Interviewer: The target is oxaloacetate decarboxylase from Vibrio cholerae, with this sequence: MKVDGVVYDVEVGSQGQLTSVVPAGQKAAPKLAVATPTQGAEAVAAPLAGTIFKIQVEQGDEVAEGDVLIVLEAMKMETEIRAARSGVIQELHVKEGDSVRVGASLLSLA

The starting minibinder is: SDDDGGISRRLRREIEDRFAEARRNAREIVRVYRNPRANLRFLYRIMAMNQERFIRRNARNARELRGARAYFRRKMREMRRFMRRVLRAKAQ

Predicted complex (target, then binder):
């Protein structure tokens, strides 16, 4: 239950965009993770709570602004989560079928 | 009539369920983000776009479509009031 309080009182939006919302310790499948993720990578956070329906990208993919990264099912509707800028996918933090809460880190982009 | 006149009980329930989930999402957005306005606008926009699409695909005739749209507009007004309320509560 600390999770729901942590985001609110820990950060006032200056927290570096959610790296502390989805603790690294929660990932159990870093099999595609390199030994050291790129520092300064920007987390892409879930804008809504829902279920990961599709993941359209893999670690190492180059993406452009506007590219669909993940399709989230929320409120019985599919919502496309798109890249806010160009970059390279550093890590995926979720798998298809996962339930995520608002603010959960889905992936990192550098 | 723009109340329950043209809308089936099933379609009304499906719309109500989606708004219940939307309200839960709005509370979570306000809890999680220091400045939640952009995320609430995003939620509102996708509710409007996707629910309208849902109603068009599931209304069986013009009468049901009109009734569902009237109902949906009412629920969207309620959602707007709800979002204002939770934003106000956060500012305190």
């Amino acid at each position: 239950m600390k999770v729901d309080g942590v985001v609110y009182d820990v950060e006032v939006g200056s927290q570096g965009q959610l790296t502390s919302v989805v603790p690294a310790g929660q990932k159990a499948a870093p099999k595609l993770a390199v030994a050291t993720p790129t520092q300064g990578a920007e987390a892409v956070a879930a804008p809504l709570a829902g279920t990961i329906f599709k993941i359209q990208v893999e670690q190492g993919d180059e993406v452009a602004e506007g590219d669909v990264l993940i399709v989230l099912e929320a409120m019985k509707m599919e919502t496309e989560i798109r890249a806010a800028r160009s970059g390279v996918i550093q890590e995926l933090h979720v798998k298809e079928g996962d339930s995520v809460r608002v603010g959960a880190s889905l992936l990192s982009l550098a | 009539s723009d109340d329950d006149g043209g809308i089936s009980r099933r379609l009304r329930r499906e719309i109500e369920d989606r708004f219940a989930e939307a309200r839960r999402n709005a509370r979570e957005i306000v809890r999680v983000y220091r400045n939640p306005r952009a995320n609430l606008r995003f939620l509102y926009r996708i509710m409007a776009m996707n629910q309208e699409r849902f109603i068009r695909r599931n209304a069986r005739n013009a009468r049901e479509l009109r009734g569902a749209r009237a109902y949906f507009r009412r629920k969207m007004r309620e959602m707007r009031r709800f979002m204002r309320r939770v934003l106000r509560a956060k500012a305190q």

Designer: Every structure and every effect on binding described here comes from computation, not measurement.

Interviewer: What happens in the first trial, with R34→P and Q51→R in the binder?

Designer: It comes out behind in the prediction, so the starting design remains the template, the best design so far, on which each trial builds. Loop position 34 has no stable target contact either way, and position 51 on helix 2 stops grazing the target's M75 and M77. The binder shifts, but these contacts explain little.

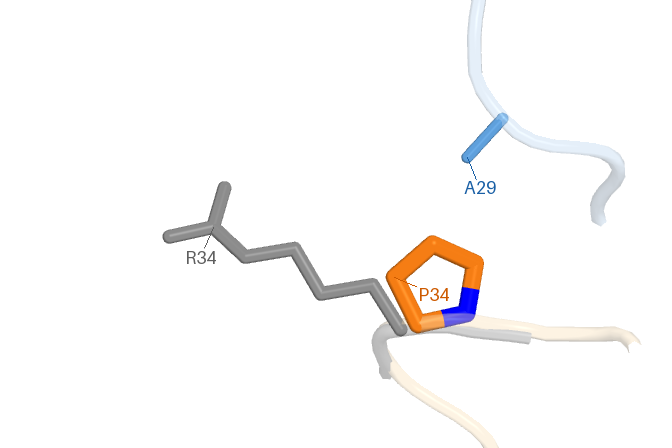
R34→P near target A29, with the old binder overlaid on the new pose, the old side chain gray, the new one orange and the target blue. Only one of the repeated predictions is pictured each time, with dashes for its possible hydrogen bonds; only those that persist from model to model count as bonds in the text.

Interviewer: What about E28→Y with L43→Y?

Designer: The modelled interaction gets much weaker. In the template, E28 on helix 1 forms a salt bridge with target R101 and hydrogen-bonds to the backbone of target V102, while L43 on helix 2 rests against the target's L48 and M75. The variant cannot be placed reliably, so lost charge pairing and excess bulk are only possible causes.

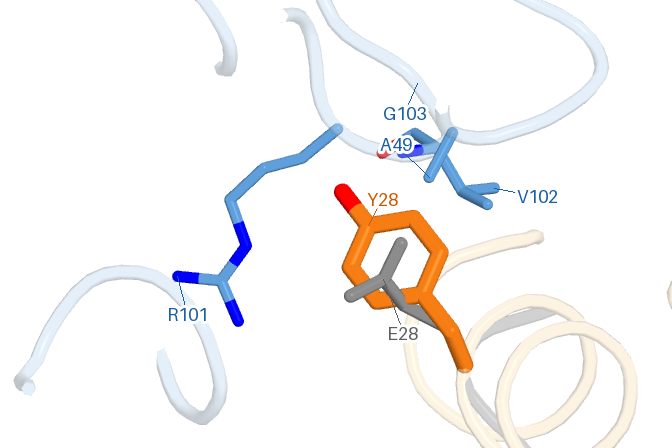
E28→Y, overlaid on the earlier pose, with target A49, R101, V102 and G103.

Interviewer: And L43→P with I46→L?

Designer: That pair is predicted to weaken binding. P43 still meets the target's L48 and M75, and L46 sits more firmly against target M75 and M77 than isoleucine did. Proline may distort helix 2, which would fit the shifted pose.

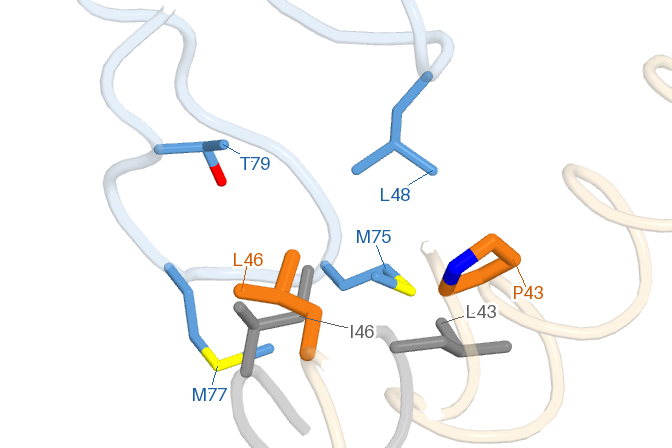
I46→L and L43→P with target L48, M75, M77 and T79.

Interviewer: How do E21→W and R34→L fare?

Designer: They come out behind in the prediction. On helix 1, W21 lies against target M75 and K76 but loses glutamate's hydrogen bond to the M75 backbone, while position 34 stays uninvolved. The binder adopts a different pose, perhaps to accommodate the large ring.

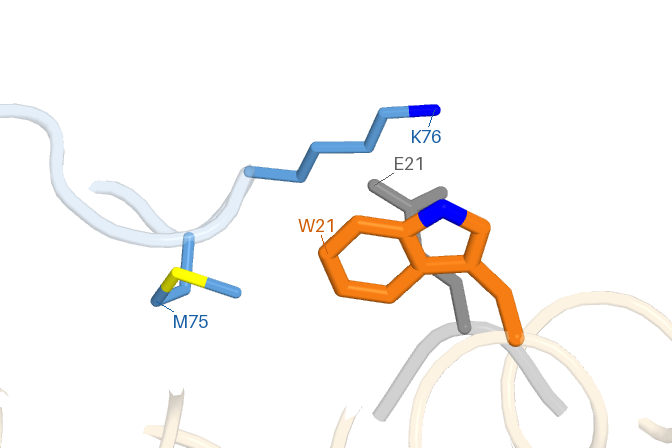
E21→W with target M75 and K76, the old binder overlaid on the new pose.

Interviewer: What do I29→F and R31→N do?

Designer: They are predicted to weaken binding greatly. On the template's helix 1, I29 touches target V102, and R31 sits near the like charge of target R101. Removing that repulsion sounds helpful, so I suspect the bulky phenylalanine, but the variant has no dependable pose to check.

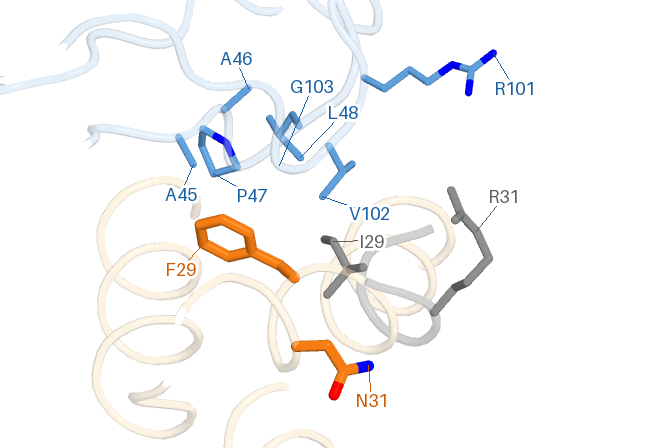
I29→F and R31→N with target P47, L48, R101 and V102.

Interviewer: And E21→K with Y33→P?

Designer: The prediction is about level, and the template stays. K21 lies along target M75 and K76 without the backbone hydrogen bond, and loop residue 33 loses its contact with target V102. Neither lost interaction appears essential in this design.

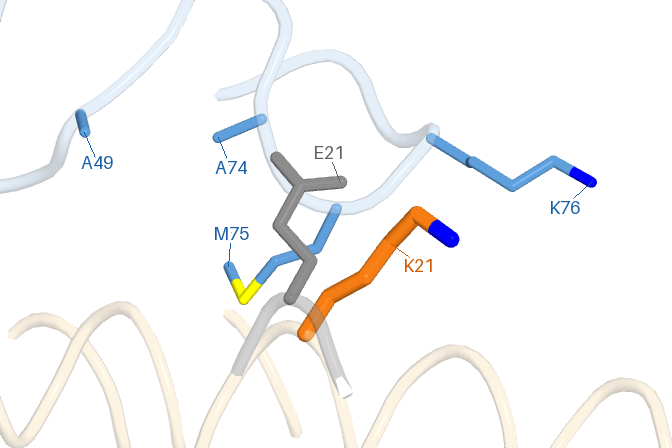
E21→K with target A49, A74, M75 and K76.

Interviewer: What comes of R18→A and L43→M?

Designer: The modelled interaction gets stronger, and both changes enter the template. M43 keeps leucine's partners, target L48 and M75, and its flexible chain may fit them better. Shortening residue 18 on helix 1 largely withdraws it from target K76, which gains a salt bridge with binder E14 and contact with binder D17. Removing a positive charge beside that lysine plausibly helps, though neither change is tested alone.

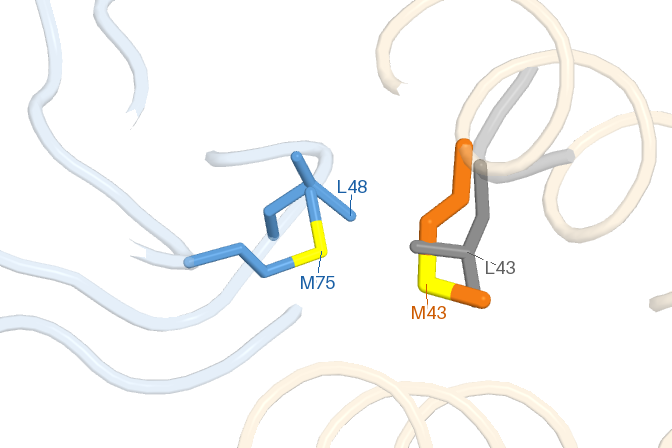
L43→M with target L48 and M75.

Interviewer: What about G6→R with N39→G?

Designer: This pair comes out ahead in the prediction and is carried forward. Neither loop position 6 nor helix 2 position 39 holds a target contact, before or after. The pose shifts, however: binder Y33 gains the target's V10 and L32 and a hydrogen bond to its P47 backbone, while binder I29 eases off target V102. The benefit seems indirect, and I cannot assign it to either change.

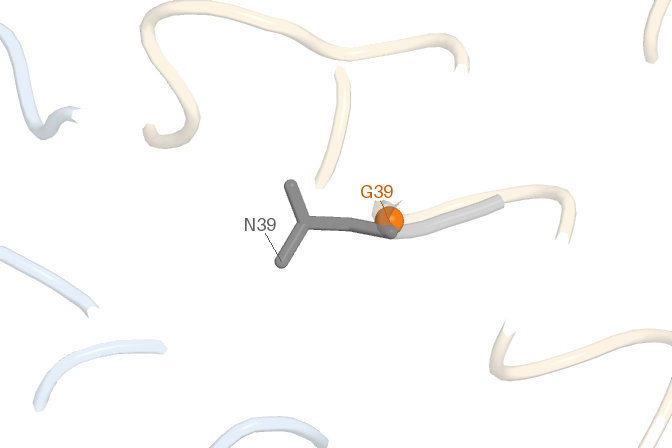
N39→G, the old binder overlaid on the new pose, with no target residue near enough to draw.

Interviewer: And M43→E with R45→N?

Designer: The variant falls far behind in the prediction. E43 still lies against target L48 and M75, and burying a charge on such oily side chains is probably costly. Position 45, also on helix 2, makes no lasting contact either way. As the binder shifts, its Y33 loses target V10 and L32.

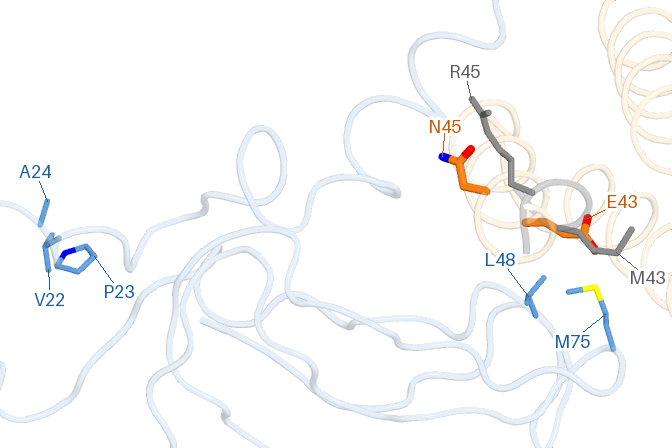
M43→E and R45→N with target V22, P23, A24, L48 and M75.

Interviewer: How do E14→V and M47→A turn out?

Designer: The modelled interaction gets weaker. On helix 1, valine cannot keep E14's salt bridge to target K76, and on helix 2, alanine no longer reaches target M75 and M77. The template's salt bridge from binder R34 to target D9 also goes. Any of these losses could contribute.

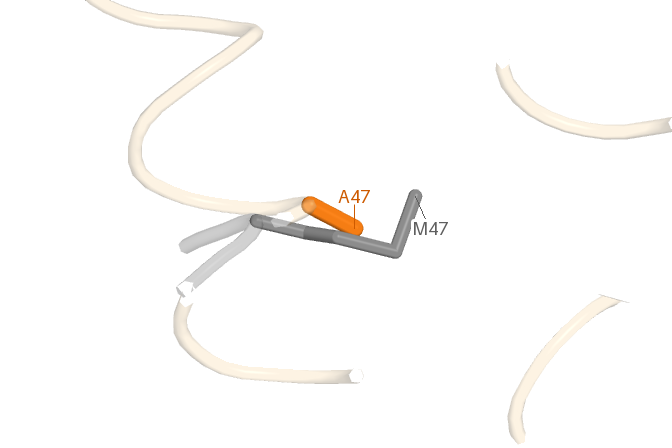
M47→A, the old binder overlaid on the new pose, with no target residue near enough to draw.

Interviewer: What happens with Y33→F and N35→H?

Designer: Predicted binding is about unchanged, so neither is kept. Without its hydroxyl, residue 33 loses the hydrogen bond to target P47 and settles against the target's P47, V102 and G103. Nonpolar contact may compensate. Loop residue 35 merely stops brushing target Y8.

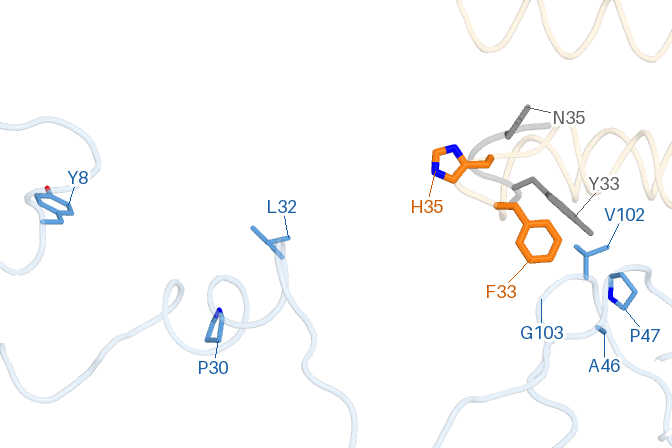
Y33→F and N35→H with target Y8, L32, P47, V102 and G103.

Interviewer: And E21→M with F42→Y?

Designer: They come out roughly even in the prediction, leaving the template alone. M21 touches target M75 and K76 but lacks the backbone hydrogen bond. On helix 2, Y42 keeps target P47 and L48 while losing the target's A29, P30 and T79. A new salt bridge between binder R53 and target E78 may offset that.

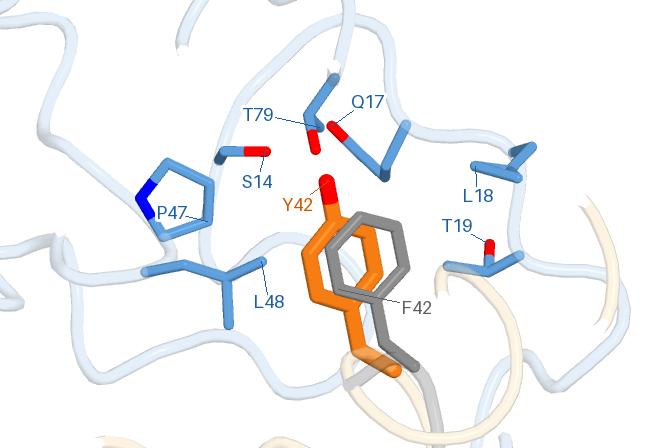
F42→Y with target residues including P47, L48 and T79.

Interviewer: What if Y33→F comes with F42→I?

Designer: That is predicted to weaken binding. F33 again lacks the hydrogen bond but keeps nonpolar contacts, while I42 leaves the target patch around P47, L48 and T79 for target Y8 and V10. Since Y33→F was tolerated earlier, losing the ring at 42 is the likelier cause.

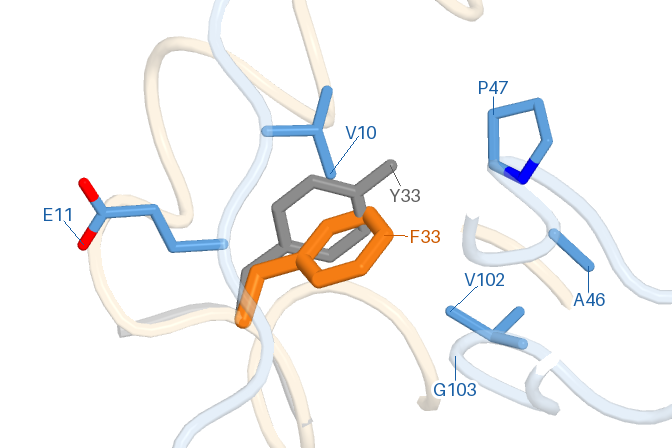
Y33→F with target V10, E11, P47, V102 and G103, the old binder overlaid on the new pose.

Interviewer: How about I29→M and F54→W?

Designer: They come out behind in the prediction. M29 reaches target V102 more fully, but on helix 2, W54 keeps target K76 and loses target M77. Binder Y33 also slips off target V10 and L32. The larger ring may fit poorly, though either change could move the binder.

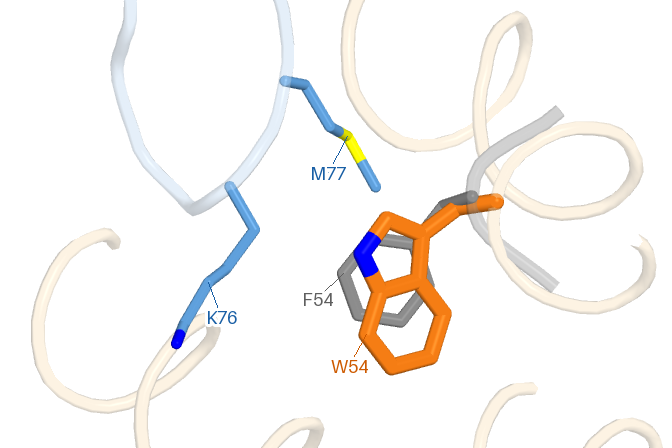
F54→W with target K76 and M77.

Interviewer: What do N25→V and F42→G do?

Designer: The modelled interaction gets far weaker. N25 on helix 1 hydrogen-bonds to the backbone of target A49, which valine's side chain cannot do. Glycine gives up all of F42's contacts and may also loosen helix 2. A polar anchor and a broad nonpolar contact vanish together, so their shares are unclear.

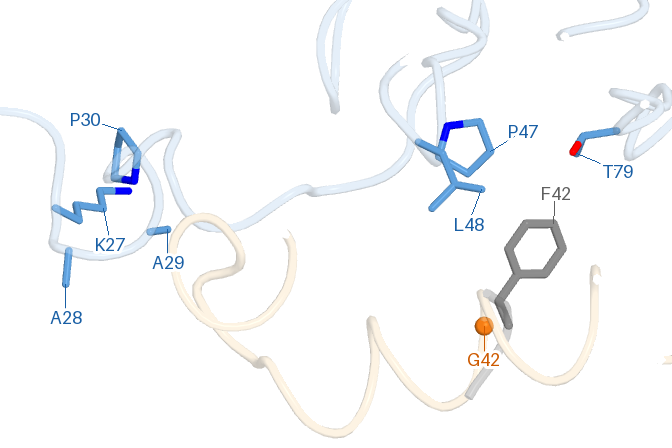
F42→G with target A29, P30, P47, L48 and T79.

Interviewer: And R34→P with M49→R?

Designer: The modelled interaction stays about the same, and so does the template. Proline removes the salt bridge to target D9, while position 49 on helix 2 has no stable partner either way. Binder A18 and I29 gain contact with target K76 and V102 respectively, perhaps making up the difference.

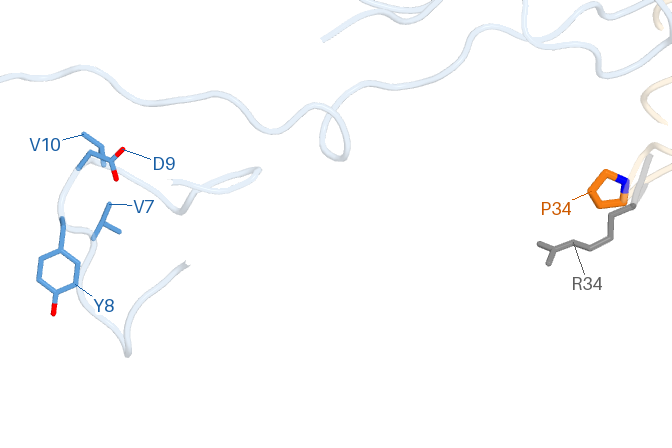
R34→P with target V7, Y8, D9 and V10.

Interviewer: What follows from A18→K and F42→M?

Designer: They are predicted to weaken binding sharply. No trustworthy pose emerges, so I can only reason from the template. Lysine returns a positive charge to the neighbourhood of target K76, and methionine replaces the flat ring lying against target P47 and L48. Either could hurt.

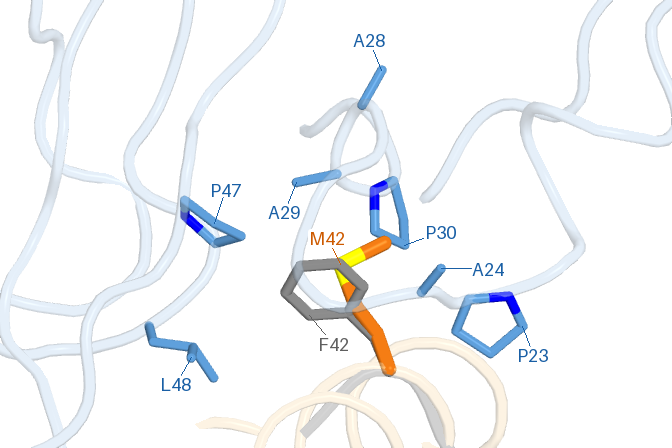
F42→M, overlaid on the earlier pose, with target A29, P30, P47 and L48.

Interviewer: How do D17→L and N25→L fare?

Designer: The pair comes out behind in the prediction. L17 on helix 1 still touches target K76 but offers no opposite charge. L25 contacts target A49 and M75 without the backbone hydrogen bond, and binder E28 loses its bond to target V102, as it did alongside N25→V. This suggests that asparagine helps position helix 1.

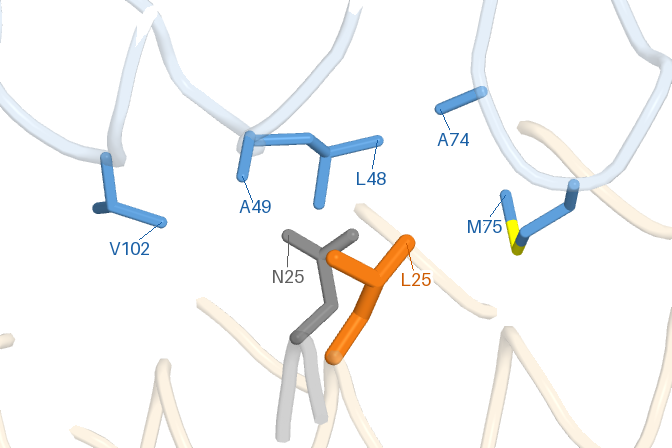
N25→L with target L48, A49, M75 and V102.

Interviewer: And D17→E with A48→E?

Designer: The prediction is essentially level, so neither is adopted. The longer E17 forms a salt bridge with target K76, while position 48 on helix 2 remains without a stable contact. The bridge may add little because the template's E14 already pairs with that lysine.

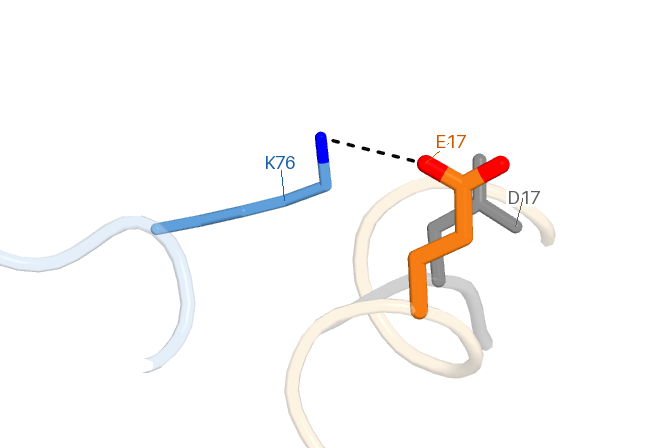
D17→E with target K76.

Interviewer: Which design is best overall?

Designer: The template carrying R18→A, L43→M, G6→R and N39→G. It comes out far ahead of the start in the prediction, with a confidently modelled interface. Its sequence is: SDDDGRISRRLRREIEDAFAEARRNAREIVRVYRNPRAGLRFMYRIMAMNQERFIRRNARNARELRGARAYFRRKMREMRRFMRRVLRAKAQ

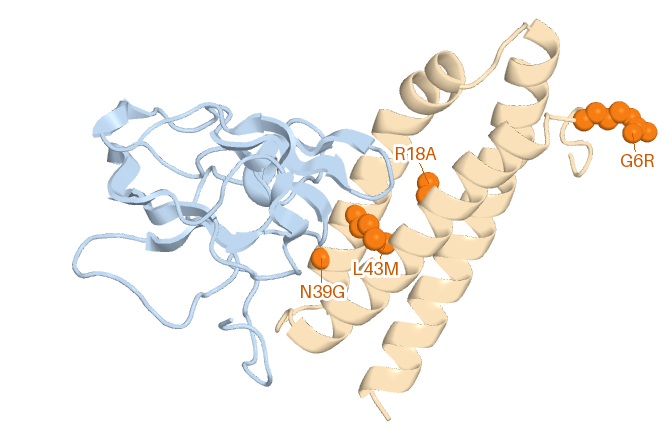
The whole final complex, with the target pale blue, the binder pale orange and side chains that differ from the start as orange spheres.

Interviewer: What does this target want from a binder?

Designer: The predictions favor a nonpolar face on helix 2. That means an aromatic ring at 42 against target P47 and L48, methionine at 43 against target L48 and M75, and M47 and F54 over the target's M75 to M77. An aromatic residue at loop position 33 extends this surface toward target V102.

On helix 1, they favor N25 and E28 bonding to the target backbone at A49 and V102, and acidic residues at 14 and 17 beside target K76, with a small neutral residue at 18. R6 and G39 belong in the best design, apparently for an indirect effect. The hydrogen bond from binder E21 and the salt bridge from binder R34 look more dispensable.

Because the changes come in pairs, the warnings are inferences. The predictions disfavor glutamate, proline or tyrosine at binder position 43, bulky rings at 21, 28 or 29, and tryptophan at 54. They also argue against making 25 nonpolar, shortening 47 or removing the ring at 42.